The starting design is a 63-residue minibinder that finds no well-defined position on its target, the bacterial chemotaxis protein CheW. All structures and changes in binding described here are computed, not measured.

CheW sequence: MSDVNNTNDRSLDDLDDQQNKTDSEEYVTALIDGQLFGIPVLSVQDVLGPQTLANIPLAPPEVAGSLNLRGRIVTAIDLRKRLGMDPADREKSMSIVVDHHGELYSLLIDEVGEVLQVPMQNYERNPATLDPRWRDVSQGIFRLDGRLLVILQVQRLLDIIKVAAAA

Starting binder: MEEFVLSLSEFLSVFRAARRYRRQGRPSVSFEMPTAEGVVRVRARRESDGLDEYRYLSFELLR

A model of the two together, with the target as the first chain:
Amino acid sequence: MSDVNNTNDRSLDDLDDQQNKTDSEEYVTALIDGQLFGIPVLSVQDVLGPQTLANIPLAPPEVAGSLNLRGRIVTAIDLRKRLGMDPADREKSMSIVVDHHGELYSLLIDEVGEVLQVPMQNYERNPATLDPRWRDVSQGIFRLDGRLLVILQVQRLLDIIKVAAAA
Amino acid sequence: MEEFVLSLSEFLSVFRAARRYRRQGRPSVSFEMPTAEGVVRVRARRESDGLDEYRYLSFELLR
């Protein structure tokens, strides 16, 4: 007995991301210096391979430069520097473009992971053992079988740009 | 100037395709996907730390 088992379930899984599971959140995961981070899917516009960046004079050190994305100027943020980590080889860096209040930023990362859907009931606030350098930019965490998924708060990541603009 | 870009919807399509390979238990994969800018070669590797997820190593626009 051969059935048409074409799985509308996979298609329905895709559809329910936005409409039927408001108690769950989805995150694009990113590896940065061996640590797994999450960025809310609803903030993500694009995923980029390595890009050539234009220098921005007088930008804070955490600003890697700018890039032109389909006619729009996008500011690139070096997340390794923002998080107090060692520098990466930018020729191999991936990035995730986020929309923050109508402005686009490219977050440089080492690798892009999968999209994870996690129940918000499993969300925890920052543990006392969280790296102090990340506490200001971490919204919270999820525990994934002995690892932490650290959820980045995009507004806090970008506060360094507000400080530069104030100067 | 490399303007290679995946929209969120294109990235989700890559994720769905990679899930099929993940279900097959493959530790690493390389496959091709059509996008608005052309055919993209995706390379991904499964992390062996128990998360059973792929990490995407590269997206290469093919000419």

Each variant mutates the reference, meaning the best binder so far, and is compared with it.

## Variant 1

Leucine 8 in the first helix, with no reliable contacts to begin with, is mutated to arginine. The predicted effect is positive, and the mutation is kept. Arg8 lies against CheW Val41 and hydrogen-bonds to the target backbone at Leu42 and Val44, while its main chain pairs with CheW Gln45. Arginine's hydrogen-bond donors probably help fix the binder in place.

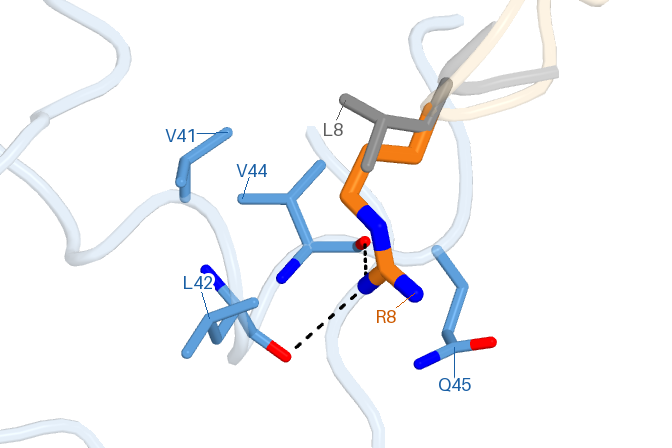
Leucine 8 to arginine near CheW Val41, Leu42, Val44 and Gln45, with the old side chain gray, the new one orange and target residues blue. Each close-up shows one of several predicted models, with close polar atoms joined by dashes; the text counts only contacts that most of the models share.

## Variant 2

Phenylalanine 59 in the fourth strand, resting on CheW Met94 and Val112, becomes leucine. This is predicted to weaken binding and is dropped. Leu59 retains Met94 but misses Val112, plausibly because it is smaller, and binder Phe4 loses touch with Met94.

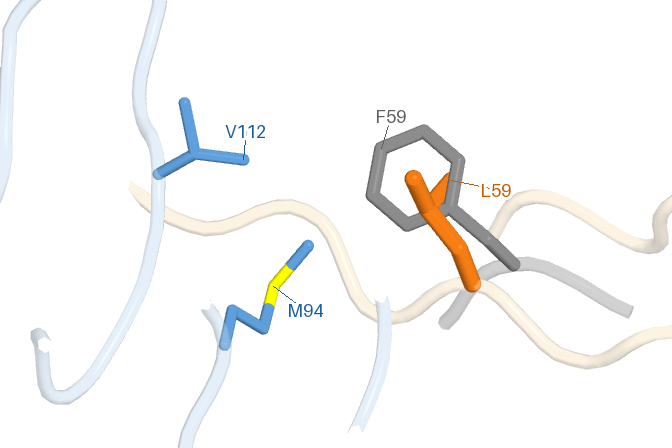
Phenylalanine 59 to leucine beside CheW Met94 and Val112.

## Variant 3

Two mutations alter the N-terminal loop: glutamate 3 to tyrosine and phenylalanine 4 to methionine. Glu3 touches CheW Gln51 and hydrogen-bonds to Thr52, while Phe4 covers CheW Val47, Leu48, Gly49 and Met94. Predicted binding is essentially unchanged, and the reference stands. Tyr3 keeps only the Gln51 contact and Met4 only a backbone bond to Gly49. A new backbone bond between binder Tyr56 and CheW Val112 may offset the losses.

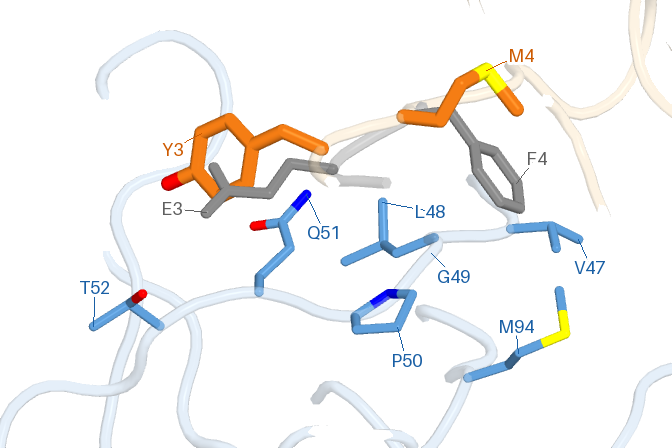
Glutamate 3 to tyrosine and phenylalanine 4 to methionine along CheW Val47 to Thr52.

## Variant 4

Phenylalanine 15, in the first helix against CheW Glu114 and Val115, changes to histidine. The variant comes out ahead in the prediction and becomes the reference. His15 preserves both contacts and adds a hydrogen bond to Glu114, suggesting that a polar ring suits this acidic neighbor. Elsewhere, binder Asp49 gains a salt bridge to CheW Arg147, and binder Tyr56 a backbone bond to CheW Val112.

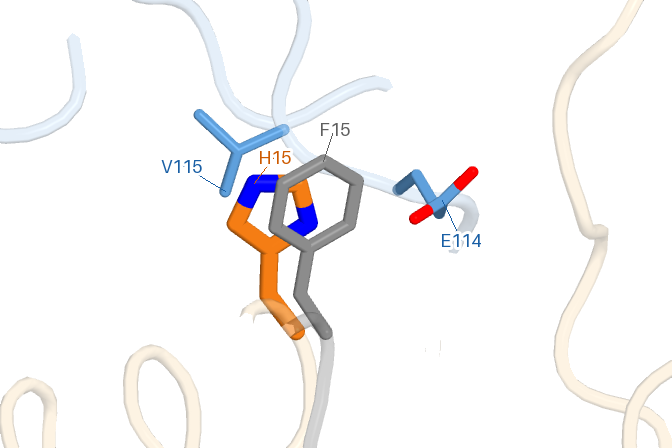
Phenylalanine 15 to histidine beside CheW Glu114 and Val115.

## Variant 5

This variant combines aspartate 49 to glutamate with tyrosine 56 to isoleucine. Loop residue Asp49 pairs with CheW Arg147, and Tyr56, in the fourth strand, lies along CheW Val112 to Glu114. The pair is expected to reduce affinity sharply and is discarded. Both new residues merely graze the target, and the salt bridge and the backbone bonds from binder positions 54 and 56 disappear. Disrupted strand pairing is a likely cause, though either mutation could be responsible.

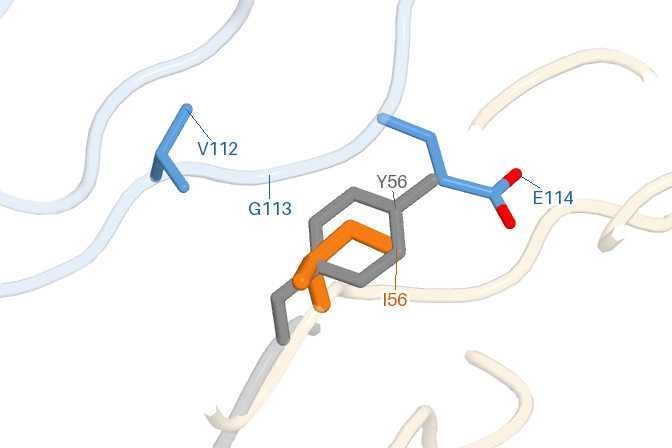
Tyrosine 56 to isoleucine beside CheW Val112, Gly113 and Glu114.

## Variant 6

Arginine 19 to alanine, at a helix position that only brushes CheW Glu114, accompanies tyrosine 56 to phenylalanine, at the strand position bonded to CheW Val112. The predicted effect is negative, so neither is retained. Ala19 makes no lasting contact, and Phe56 moves to CheW Leu31 and Glu111, giving up its backbone bond. That rearrangement may explain the decline but cannot be assigned to one mutation.

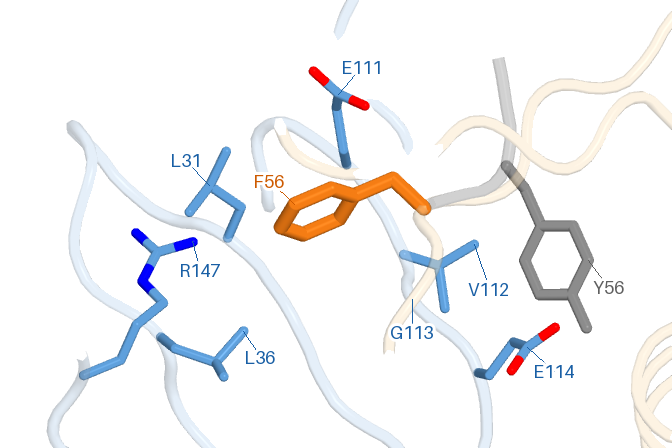
Tyrosine 56 to phenylalanine with CheW Leu31 and Glu111 to Glu114.

## Variant 7

Histidine 15, the helix residue hydrogen-bonded to CheW Glu114, becomes leucine. The variant falls far behind in the prediction, and histidine stays. Leu15 still touches CheW Glu114 and Val115, but its side chain cannot hydrogen-bond, and binder Arg8 loses its bond to CheW Leu42. Packing alone appears insufficient here.

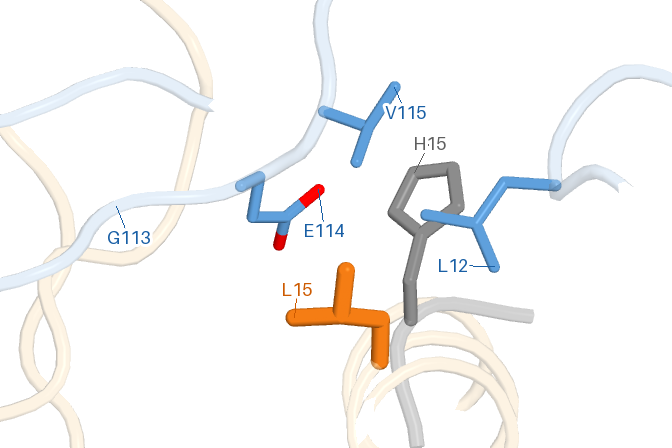
Histidine 15 to leucine near CheW Gly113, Glu114 and Val115.

## Variant 8

Methionine 1, which rests on CheW Pro50 at the binder's tip, is mutated to asparagine. Predicted affinity hardly moves, and the reference is unchanged. Asn1 has no persistent partner, so the proline contact seems to contribute little.

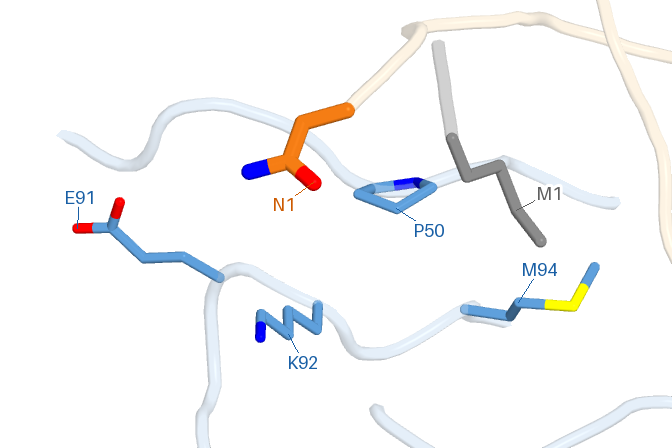
Methionine 1 to asparagine near CheW Pro50, Glu91 and Met94.

## Variant 9

The same terminal residue on CheW Pro50 undergoes another mutation, methionine 1 to leucine. The predicted effect is neutral, and methionine remains. Leu1 keeps the proline contact without any advantage, consistent with a tolerant, peripheral position.

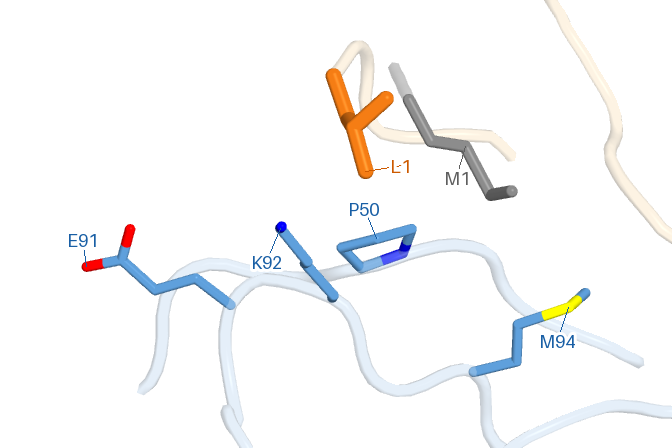
Methionine 1 to leucine near CheW Pro50, Glu91 and Met94.

## Variant 10

The first helix receives phenylalanine 11 to isoleucine and arginine 22 to tyrosine. Phe11 sits among CheW Val28, Val47 and Val112, and Arg22 forms a salt bridge with CheW Glu114. Binding is predicted to weaken greatly, and both are rejected. Ile11 reaches only Val47, Tyr22 scarcely meets Glu114, and the binder shifts on the target. Poorer hydrophobic filling and the lost charge pair could each contribute.

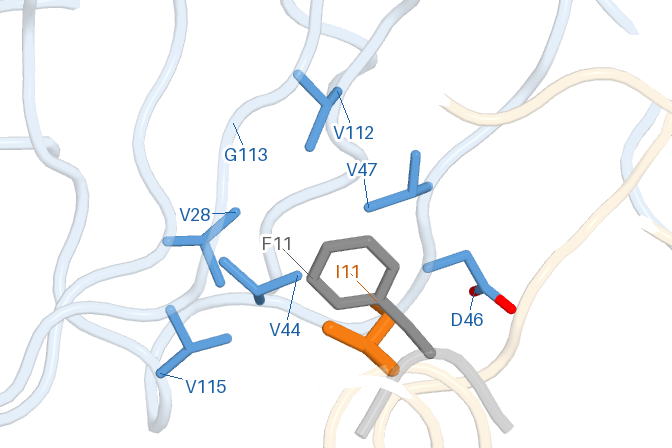
Phenylalanine 11 to isoleucine among CheW Val28, Val47 and Val112.

## Variant 11

The fourth strand carries glutamate 53 to leucine and tyrosine 54 to phenylalanine. Glu53 touches CheW Leu116 and lies near the similarly charged CheW Glu114, whose backbone pairs with binder Tyr54. The mutations are expected to enhance affinity, and both enter the reference. Leu53 nestles against CheW Thr29, Glu114 and Leu116, while Phe54 keeps the tyrosine's contacts. Replacing charge repulsion with packing is a plausible reason, although the two mutations are not separated.

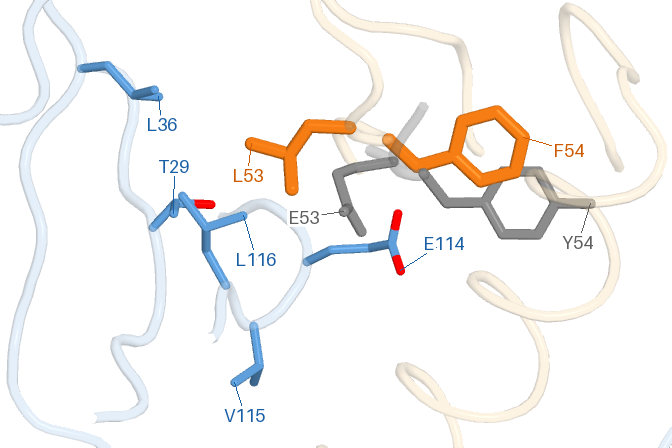
Glutamate 53 to leucine and tyrosine 54 to phenylalanine near CheW Thr29, Glu114 and Leu116.

## Variant 12

Histidine 15, now hydrogen-bonded to both CheW Glu114 and the Val115 backbone, reverts to phenylalanine. The predicted effect is strongly negative, and the reference holds. Phe15 touches only Val115, and binder Phe4 and Arg8 also lose contacts. As with leucine, the likely deficit is hydrogen bonding from this helix position.

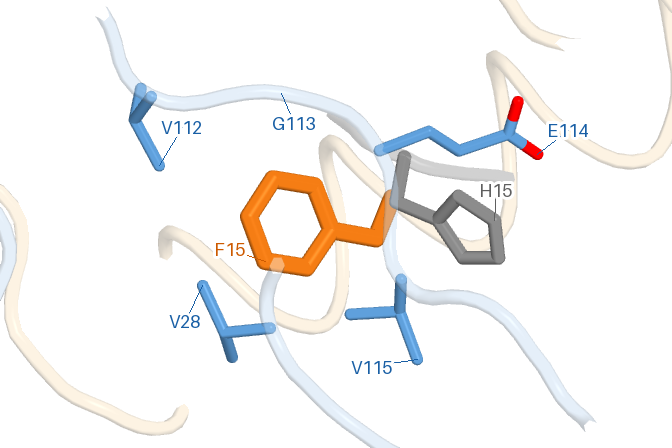
Histidine 15 to phenylalanine near CheW Glu114 and Val115.

## Variant 13

Glutamate 3 to serine is paired with phenylalanine 31 to histidine. Loop residue Glu3 hydrogen-bonds to CheW Thr52, whereas Phe31, in the second strand, has no stable target contact. The variant comes out far behind in the prediction and is set aside. Ser3 bonds to CheW Gln51 instead, His31 stays off the interface, and binder His15 loses its bond to CheW Val115. Because variant 3 tolerates losing the Thr52 bond, the contacts explain this poorly; His31 might disturb the binder's fold.

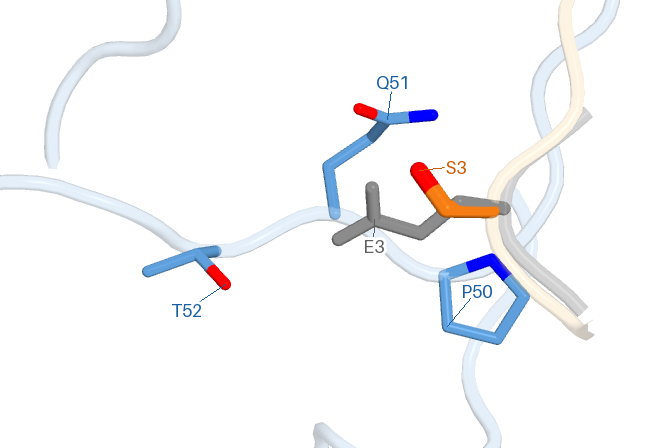
Glutamate 3 to serine beside CheW Pro50, Gln51 and Thr52.

## Variant 14

Serine 7 to arginine and arginine 8 to glutamine fall where the first strand meets the helix. Ser7 lightly contacts CheW Gln45 and Asp46, while Arg8 grips the target backbone at Leu42 and Val44. The combination is predicted to weaken binding and is not kept. Arg7 approaches the positive CheW Arg70, and Gln8 loses the Leu42 bond and the packing against CheW Val41 and Val44. Repulsion and glutamine's shorter reach may both matter.

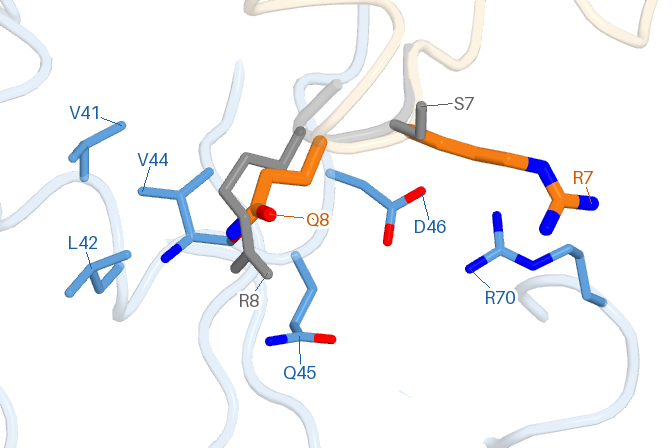
Serine 7 to arginine and arginine 8 to glutamine near CheW Leu42, Val44 and Arg70.

## Variant 15

Phenylalanine 54 to tyrosine and arginine 55 to tyrosine alter the fourth strand. Phe54 pairs with the backbone of CheW Glu114, and Arg55 touches CheW Leu31 and forms a salt bridge with Glu111. Affinity is expected to fall, so the reference stays. The binder repositions, with Tyr55 taking over the Glu114 pairing and Tyr54 extending to CheW Leu36 and Leu116. This apparent slip in strand register may be unfavorable.

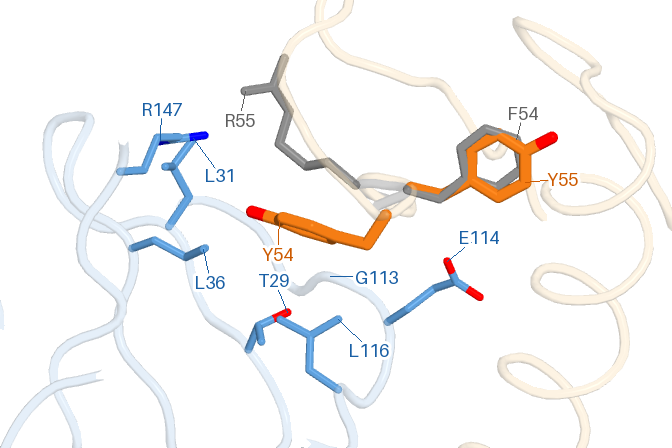
Phenylalanine 54 to tyrosine and arginine 55 to tyrosine near CheW Leu36, Glu114 and Leu116.

## Variant 16

Arginine 55 to tyrosine now appears alone, replacing the partner of CheW Leu31 and Glu111. The prediction is about level with the reference, which is retained. Tyr55 again pairs with CheW Glu114, while binder Arg45 picks up the Glu111 salt bridge. The preceding decline therefore probably involves Tyr54, alone or in combination, rather than the new pairing itself.

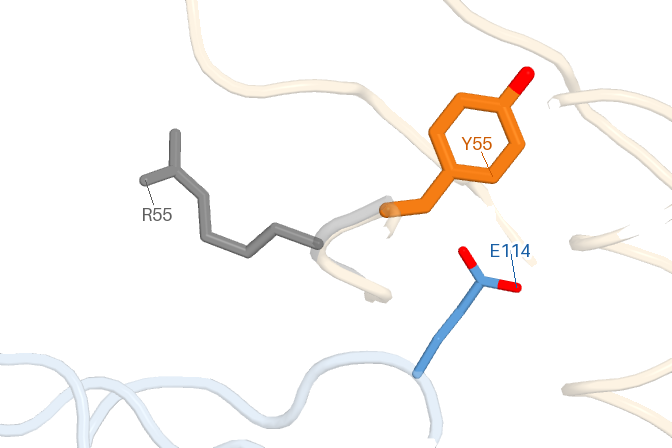
Arginine 55 to tyrosine at CheW Glu114, with the old binder superimposed on the new pose.

## Variant 17

Glutamate 47 to isoleucine joins tyrosine 56 to phenylalanine. Loop residue Glu47 forms a salt bridge with CheW Arg147, and Tyr56 runs along CheW Val112 to Glu114. Together they are predicted to strengthen binding, and both are adopted. Ile47 trades the salt bridge for contact with CheW Leu31, while Phe56, unlike in variant 6, preserves the tyrosine's packing and backbone bond. The added hydrophobic contact may account for the gain, but neither mutation is tested alone.

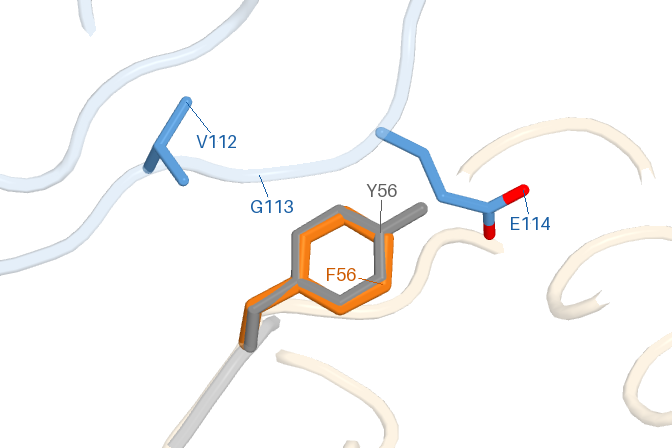
Tyrosine 56 to phenylalanine along CheW Val112, Gly113 and Glu114.

## The final design

Variant 17 is the best overall, far ahead of the start in predicted binding and with a confidently modelled interface. It carries the new residues Arg8, His15, Ile47, Leu53, Phe54 and Phe56.

Final binder: MEEFVLSRSEFLSVHRAARRYRRQGRPSVSFEMPTAEGVVRVRARRISDGLDLFRFLSFELLR

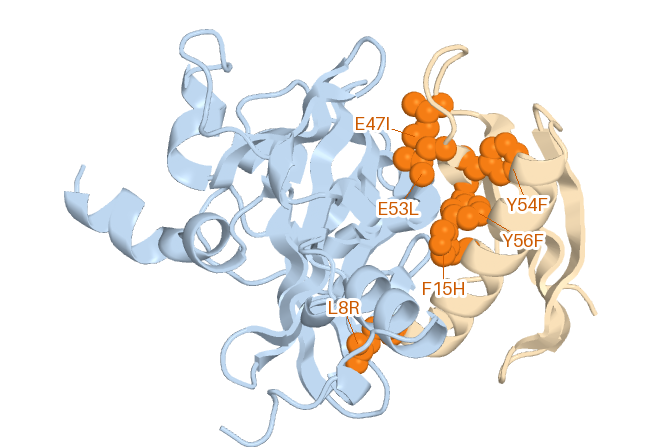
The final complex, with CheW pale blue, the binder pale orange and side chains that differ from the start as orange spheres.

The predictions favor a binder that pairs with two stretches of CheW backbone: binder positions 4, 6 and 8 with CheW Gly49, Val47 and Gln45, and positions 54 and 56 with CheW Glu114 and Val112. The clearest side-chain preferences in the binder are arginine at 8 for reaching the target backbone, a hydrogen-bonding histidine at 15, and phenylalanine over leucine at 59. Combined mutations suggest, less firmly, a large aromatic at 11 for the target's valine cluster, a positive charge at 22, aspartate at 49, aliphatic residues at 47 and 53, and phenylalanines at 54 and 56. Positions 1, 4 and 55 appear more tolerant.

The predictions argue against a nonpolar residue at binder position 15 and, more tentatively, against isoleucine at 11 or 56, a polar residue at 31, and like charges beside CheW Glu114 or Arg70.